Researcher: The target is a DUF1828 domain-containing protein from Barnesiella, possibly just one domain of it. The site covers an acidic helix and the loop and strand that follow, and the binder is a nanobody.

Target sequence: MRTLKQVIIESNDDIELWSSITVWEGPRHELAIQLEFIDHDDHTRDHKITATLDRGEATLLADRLGIAPEAIPQTLFDRYGDTSNTSVPSGVEALFEEILNFILDHGARYRLIRE

Starting nanobody: QVQLQESGGGLVAAGGSLRLSCAASGNTSSINRMGWYRQAPGKERELVASISSAGYTNYADSVKGRFTISRDNAKNTVYLAMASLKPEDTAVYYCAARGSIFSYGDYVFGPGYDYWGQGTQVTVSS

Backbone model:
Amino acid sequence: MRTLKQVIIESNDDIELWSSITVWEGPRHELAIQLEFIDHDDHTRDHKITATLDRGEATLLADRLGIAPEAIPQTLFDRYGDTSNTSVPSGVEALFEEILNFILDHGARYRLIRE
Amino acid sequence: QVQLQESGGGLVAAGGSLRLSCAASGNTSSINRMGWYRQAPGKERELVASISSAGYTNYADSVKGRFTISRDNAKNTVYLAMASLKPEDTAVYYCAARGSIFSYGDYVFGPGYDYWGQGTQVTVSS
């Protein structure tokens, strides 16, 4: 249960460009939020960006939200899972940054790794 | 480097309205999120409202329904329309801005904002 990935959103309005946001809790209770981008016309442009909160930061975020740490993925899905502004990859990228802004605004830190 | 300049503060009677403006200058293409913080005497600085370049907003619970944040990306300017003002809204209001994560490679991001204005006083009399 704690390793269940939650798809927040994915683009559906462009056949060549695809993007998605997923969130999950890792086996040591870290929180990961990942943006993935696929260019079906040019796979050299594919990439992932992952923001990771370690266990301490995920616990801090959960405390600030008044929820259990295990509930963070569902809470983000409930808050941001509306597709009205994210039907294209650029909208998915903007939402990814908004989710990360939300995390910072609640006082937590994350490490961003680009692949 | 980004500079932020607030305007529009002043003295207003309870129930009244004000509109704050914050103009950003300098390397403004790197900015994603702008917002307003306030600090009353003897209190910690608190978020009032923020808005991203894509239009996502956040509001403090104490101002929801009374304050509206908006943004003109072409002018790099954010506005705070304040209505139904109360004496407890009395504070120095600071504009703040945070850069876009897409301008960085691998990086550790912490809470807070990168750029701050000098503040503008809002005083609400009873």
């Amino acid at each position: 249960m704690r390793t269940l990935k939650q798809v927040i959103i994915e683009s559906n309005d462009d056949i060549e460009l695809w993007s998605s946001i997923t969130v999950w809790e890792g086996p040591r209770h870290e929180l990961a939020i990942q943006l993935e981008f696929i260019d079906h016309d040019d796979h050299t442009r594919d990439h992932k960006i992952t923001a990771t909160l370690d266990r301490g930061e995920a616990t801090l975020l959960a405390d600030r939200l008044g929820i259990a740490p295990e509930a963070i993925p569902q809470t983000l899905f409930d808050r941001y899972g509306d597709t009205s502004n994210t039907s294209v990859p650029s909208g998915v990228e903007a939402l990814f940054e908004e989710i990360l802004n939300f995390i910072l605004d609640h006082g937590a830190r994350y490490r961003l790794i680009r692949e | 480097q980004v500079q932020l300049q607030e305007s529009g503060g002043g003295l207003v009677a309870a129930g009244g309205s004000l509109r704050l403006s914050c103009a950003a200058s300098g390397n403004t293409s790197s900015i994603n999120r702008m917002g307003w913080y306030r600090q009353a005497p003897g209190k910690e600085r608190e978020l009032v409202a923020s808005i991203s370049s894509a239009g996502y907003t956040n509001y403090a619970d104490s101002v929801k329904g009374r304050f509206t944040i908006s943004r003109d990306n072409a002018k790099n300017t954010v506005y705070l329309a304040m209505a139904s003002l109360k004496p407890e809204d009395t504070a120095v209001y600071y504009c703040a801005a945070r850069g876009s994560i897409f301008s960085y490679g691998d990086y550790v991001f912490g809470p807070g904002y990168d750029y701050w204005g000098q503040g503008t006083q809002v005083t609400v009399s009873s």

Modeller: All structures and binding changes here are computed predictions, not laboratory measurements. Numbering is sequential along each chain, with no antibody scheme. Each step is compared with the reference, the best design so far.

Researcher: The first step swaps arginine 98 to tyrosine and isoleucine 101 to leucine in the binder's CDR3. The arginine meets target Asn101, Leu104 and Asp105, while the isoleucine rests against target Phe96, Glu97 and Leu112. What happens?

Modeller: Predicted affinity is far lower, so the starting design stays. The modelled pose is too uncertain to read contacts from, and neither swap can be blamed alone.

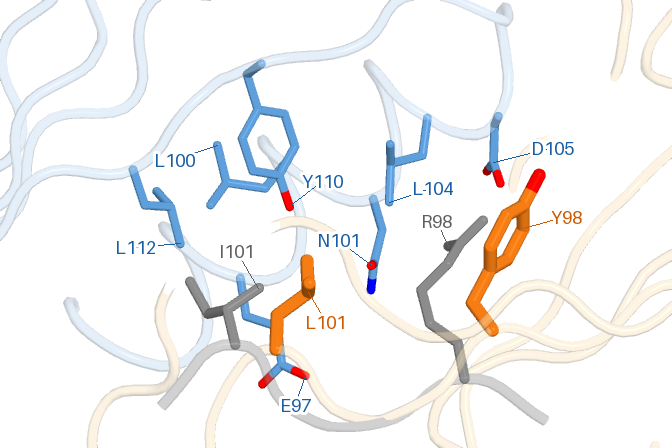
Arginine 98 to tyrosine and isoleucine 101 to leucine near target Glu97, Leu104 and Asp105, with old side chains gray, new ones orange and target residues blue. Only one of the repeated predictions is pictured each time, with dashes for its possible hydrogen bonds; the discussion ignores those that don't recur across predictions.

Researcher: What about serine 50 to glycine in CDR2? The serine only grazes target Asp105.

Modeller: Computed binding is about level, and the swap is not kept. Glycine makes no lasting contact, which suggests the serine contributes little in this design.

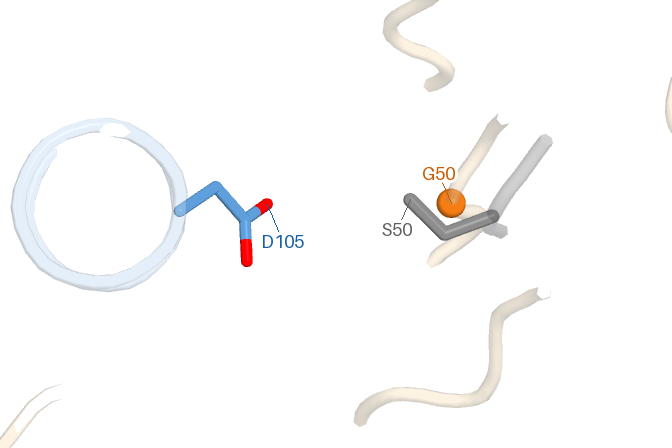
Serine 50 to glycine beside target Asp105.

Researcher: In CDR1, binder Arg33 forms a salt bridge with target Glu98 and leans on target Asn101. How does arginine 33 to serine fare?

Modeller: It comes out ahead in the prediction and becomes the reference. The serine just reaches target Asn101, and binder Asn58 gains a hydrogen bond to target Glu98. Perhaps fitting a bulky arginine here costs more than its salt bridge returns.

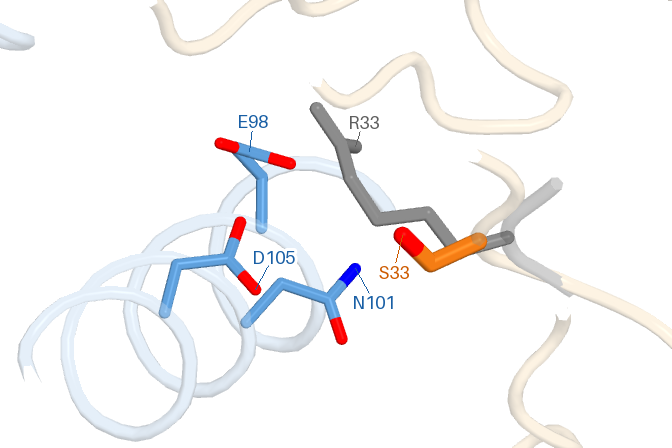
Arginine 33 to serine, with target Glu98, Asn101 and Asp105.

Researcher: Binder Ser50 now hydrogen-bonds to target Asp105. What does serine 50 to arginine do?

Modeller: Predicted affinity is higher, and this swap is carried forward too. The arginine forms salt bridges with target Glu98 and Asp105 and lies against target Asn101, to which binder Ser33 now hydrogen-bonds. Binder Asn58 loses its bonds to target Arg79 and Glu98, and binder Arg98 its bridge to target Asp105. A long, positive side chain spanning the helix's acids seems to outweigh those losses.

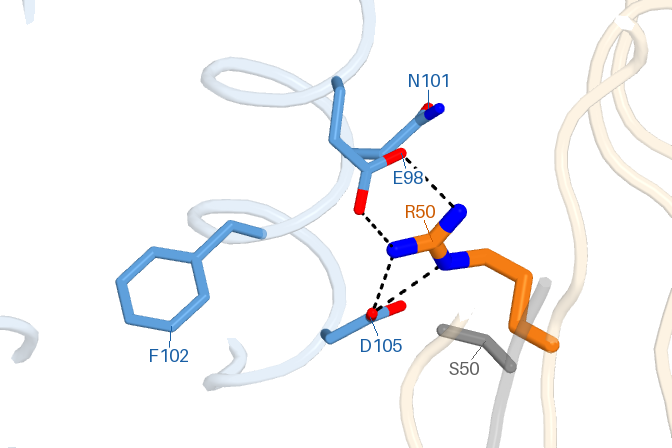
Serine 50 to arginine, with target Glu98, Asn101, Phe102 and Asp105.

Researcher: That leaves binder Arg98 resting on target Leu104. And if we swap arginine 98 to glycine?

Modeller: Computed binding goes down sharply, so arginine stays. Glycine holds no steady contact, binder Asn32 loses its hydrogen bond to target Asn101, and binder Asp106 leaves target Ile113 and Arg114. Such scattered losses suggest that the arginine supports the shape of CDR3, which a flexible glycine may loosen.

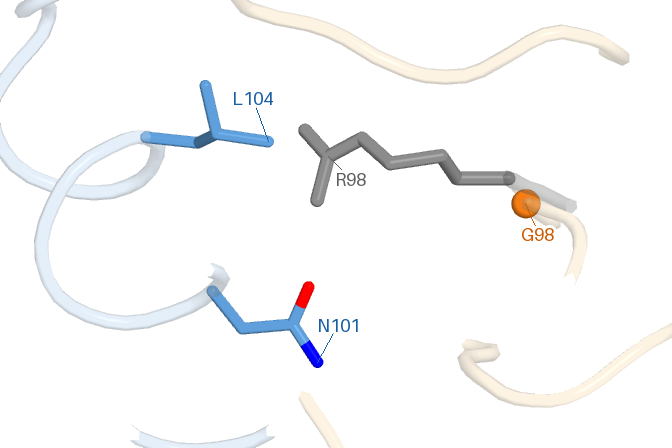
Arginine 98 to glycine near target Asn101 and Leu104.

Researcher: Further along CDR3, Asp106 touches target Ile113 and hydrogen-bonds to the backbone of target Arg114. What about aspartate 106 to tyrosine?

Modeller: The predicted effect is neutral, and the reference stands. Tyrosine only brushes target Leu112. Hydrogen bonds from binder Ser33, Tyr104 and Tyr107 disappear, while binder Pro111 picks up target Arg109. The contacts don't explain why this costs so little.

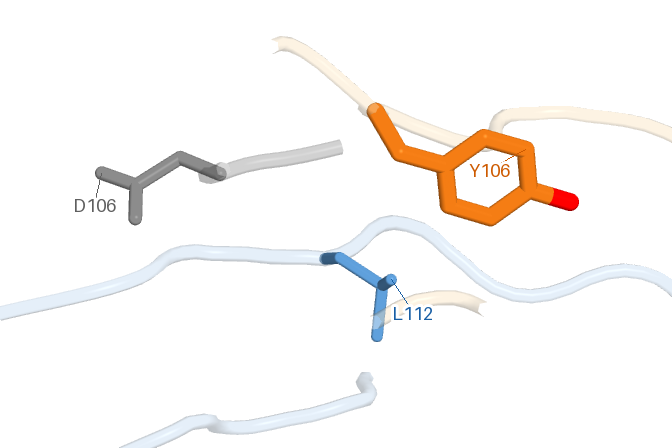
Aspartate 106 to tyrosine near target Leu112, with the old binder laid onto the new pose.

Researcher: Binder Pro111 sits against Gly107 in the target's loop. How does proline 111 to leucine compare?

Modeller: Predicted affinity hardly moves, so proline remains. Leucine lies on target Arg109. Binder Val108 and Gly110 gain backbone hydrogen bonds to target Leu112 and Tyr110, while binder Asp106 and Tyr107 lose their bonds to the strand. CDR3 appears to trade one pairing for a comparable one.

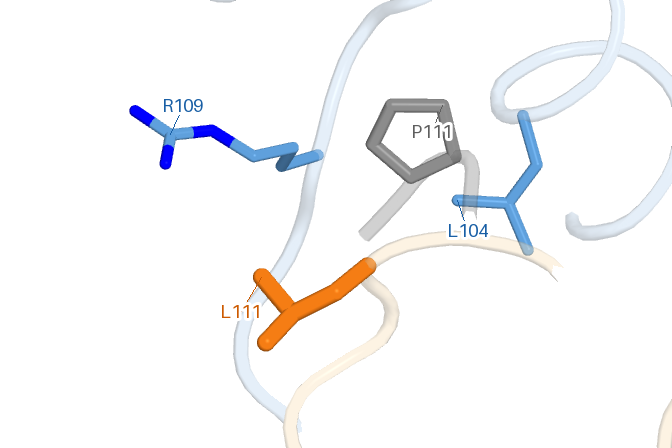
Proline 111 to leucine near target Leu104 and Arg109, with the old binder superimposed on the new pose.

Researcher: Consider tyrosine 107 to threonine with phenylalanine 109 to tyrosine. Binder Tyr107 pairs backbones with target Leu112. Binder Phe109 does so with target Tyr110, and nestles against that residue and target Leu104 and Leu112.

Modeller: The calculation has no real preference, and neither swap is kept. The threonine scarcely reaches target Leu112, the new tyrosine lies on target Arg111, and binder Asp106 loses its hold. This stretch seems to tolerate different packing arrangements.

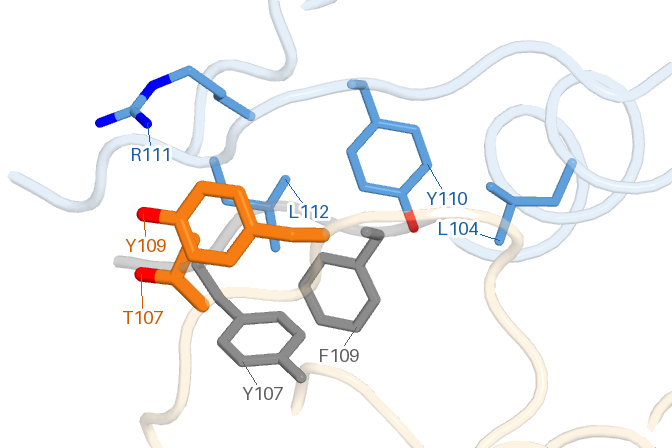
Tyrosine 107 to threonine and phenylalanine 109 to tyrosine, with target Leu104, Tyr110, Arg111 and Leu112.

Researcher: In CDR2, Tyr56 covers Ala94, Leu95 and Glu98 on the target helix. What comes of tyrosine 56 to asparagine?

Modeller: It comes out behind in the prediction and is dropped. Asparagine keeps only target Glu98, and binder Tyr104 and Asp106 lose their strand contacts. A small polar side chain probably cannot cover the hydrophobic patch as the ring does.

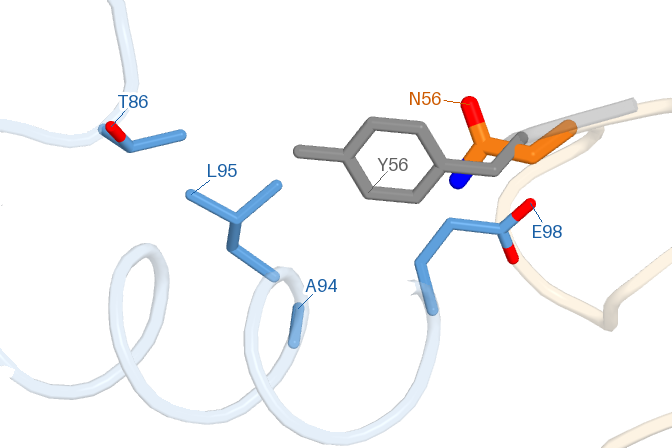
Tyrosine 56 to asparagine, with target Ala94, Leu95 and Glu98.

Researcher: And phenylalanine 109 to tyrosine alone, where the old ring meets target Leu104, Tyr110 and Leu112?

Modeller: Computed binding is essentially unchanged, as is the reference. Tyrosine leaves target Leu104 but keeps the other contacts, and it hydrogen-bonds to target Arg114, as does the backbone of binder Gly105. The polar gains may simply offset the lost packing.

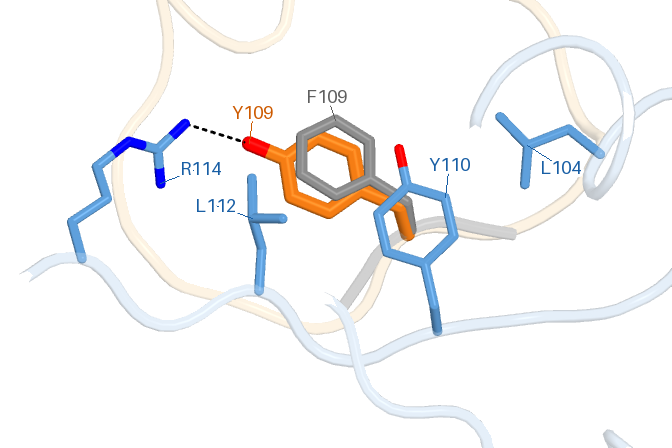
Phenylalanine 109 to tyrosine among target Leu104, Tyr110, Leu112 and Arg114.

Researcher: Back at the ring over target Ala94, Leu95 and Glu98, what about tyrosine 56 to methionine?

Modeller: The predicted effect is negative, so tyrosine stays. Methionine touches the same residues, so contacts alone don't explain it. Taken with asparagine, it hints that a flat, rigid ring matters more than hydrophobicity alone.

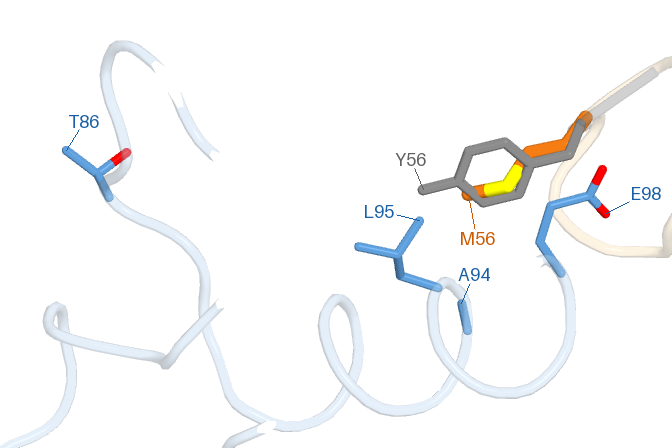
Tyrosine 56 to methionine, with target Ala94, Leu95 and Glu98.

Researcher: This step pairs tyrosine 104 to leucine with phenylalanine 109 to arginine. Binder Tyr104 bonds through its backbone to target Arg114, and the phenylalanine still lies against target Leu104, Tyr110 and Leu112.

Modeller: The pair is favored by the calculation and becomes the reference. Both positions keep their backbone hydrogen bonds, though the arginine packs only against target Tyr110. Binder Asp106 gives up its old contacts for a salt bridge with target Arg114, which also gains bonds from the backbones of binder Gly105 and Asp106. That closer hold may explain the gain, but neither swap can take the credit alone.

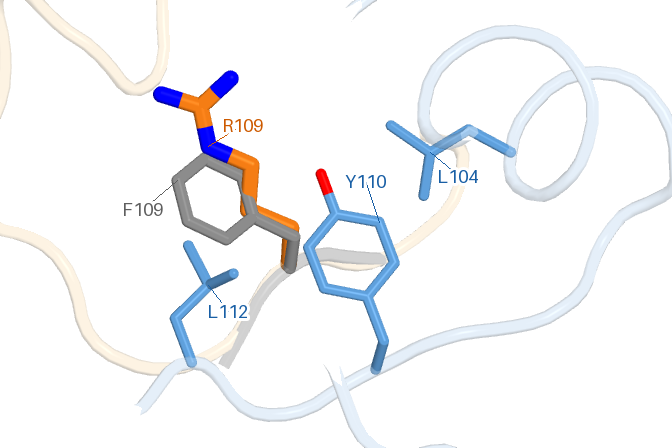
Phenylalanine 109 to arginine, with target Leu104, Tyr110 and Leu112.

Researcher: Binder Ser33 hydrogen-bonds to target Asn101. What does serine 33 to arginine do in this setting?

Modeller: Predicted affinity is much lower, and serine is retained. The arginine bridges to target Glu98 and Asp105 and lies on target Asn101, while binder Arg50 loses its Glu98 bridge and Asn101 packing. Binder Ser52 gains a bond to target Glu98, and binder Asn58 loses its bond to target Asp105. The arginines probably compete for the same patch, adding like-charge repulsion to the crowding suspected earlier.

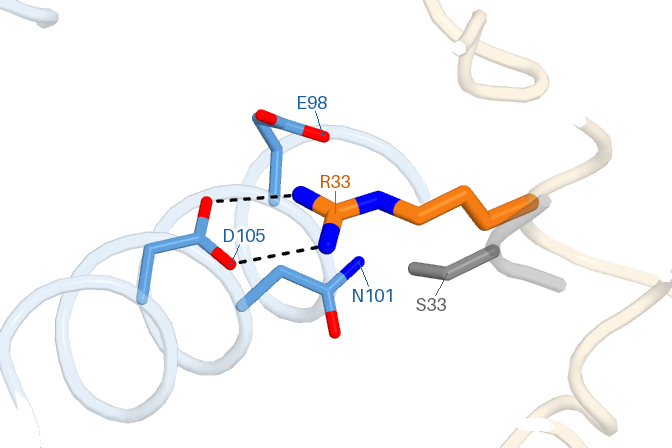
Serine 33 to arginine, with target Glu98, Asn101 and Asp105.

Researcher: Its neighbour, binder Asn32, hydrogen-bonds to target Glu97 and Asn101. How about asparagine 32 to lysine?

Modeller: Computed binding goes down, so asparagine stays. Lysine forms a salt bridge with target Glu97, and CDR2 gains contacts with target Arg79 and Phe102. However, binder positions 32 and 33 lose their bonds to target Asn101, and binder Arg98 and Ile101 lose some packing. The short amide likely fits this network better than a long charged chain.

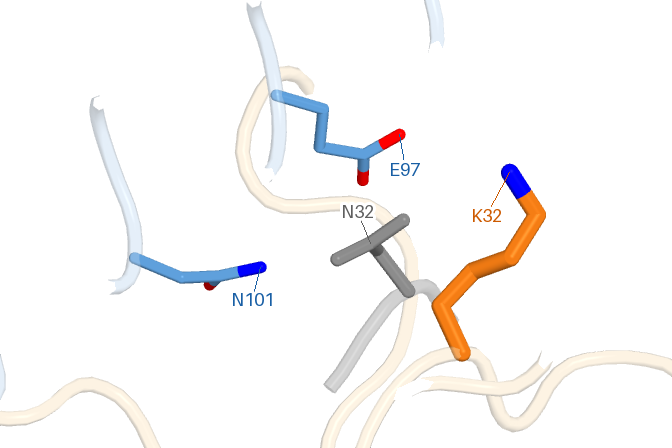
Asparagine 32 to lysine beside target Glu97 and Asn101.

Researcher: And asparagine 32 to tyrosine with arginine 50 to serine? The asparagine holds target Glu97 and Asn101, and the arginine spans target Glu98, Asn101 and Asp105.

Modeller: That comes out far behind in the prediction and is discarded. Tyrosine lies on target Glu97 and hydrogen-bonds to target Glu98, while serine only bonds to target Asp105. CDR2 gains other contacts, but binder Ile101 leaves target Phe96, Leu112 and Arg114. Losing the arginine's salt bridges plausibly contributes, though the tyrosine's share can't be separated.

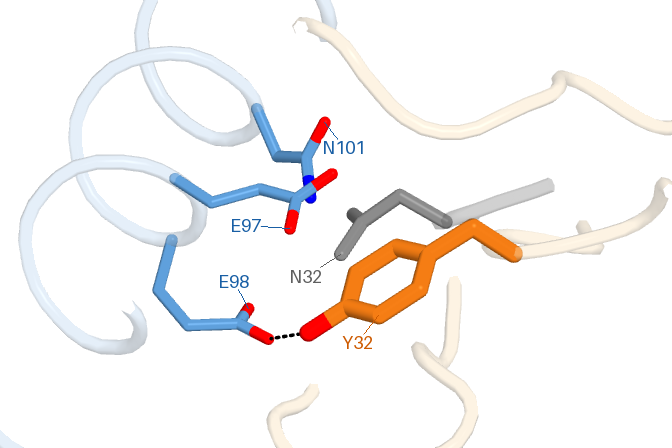
Asparagine 32 to tyrosine, with target Glu97, Glu98 and Asn101.

Researcher: Which design is best overall?

Modeller: The one carrying arginine 33 to serine, serine 50 to arginine, tyrosine 104 to leucine and phenylalanine 109 to arginine. Its predicted affinity is far higher than the start's, and its interface is modelled with confidence.

Its sequence: QVQLQESGGGLVAAGGSLRLSCAASGNTSSINSMGWYRQAPGKERELVARISSAGYTNYADSVKGRFTISRDNAKNTVYLAMASLKPEDTAVYYCAARGSIFSLGDYVRGPGYDYWGQGTQVTVSS

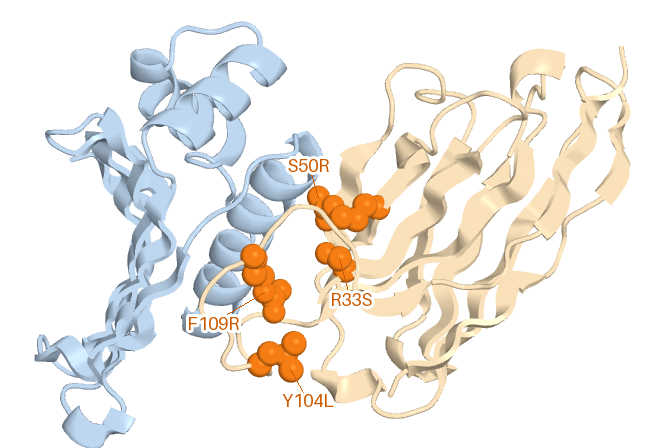
The whole final complex, with the target pale blue, the binder pale orange and side chains that differ from the start as orange spheres.

Researcher: So what does this target want from a binder?

Modeller: Along the helix, the predictions favor arginine at binder position 50 reaching target Glu98 and Asp105, a small serine at 33, and asparagine at 32 linking target Glu97 and Asn101. They prefer tyrosine's ring at binder position 56 and arginine at 98. Binder Ile101 and Phe102 supply hydrophobic packing, though no step isolates either.

Along the strand, they favor CDR3 backbone hydrogen bonds to target Tyr110, Leu112 and Arg114. Side chains there are more interchangeable, with binder Leu104 and Arg109 preferred as a pair. The predictions argue against a competing arginine at binder position 33, lysine at 32, asparagine or methionine at 56, and glycine at 98. A new salt bridge seems worthwhile only when it outweighs the contacts it displaces.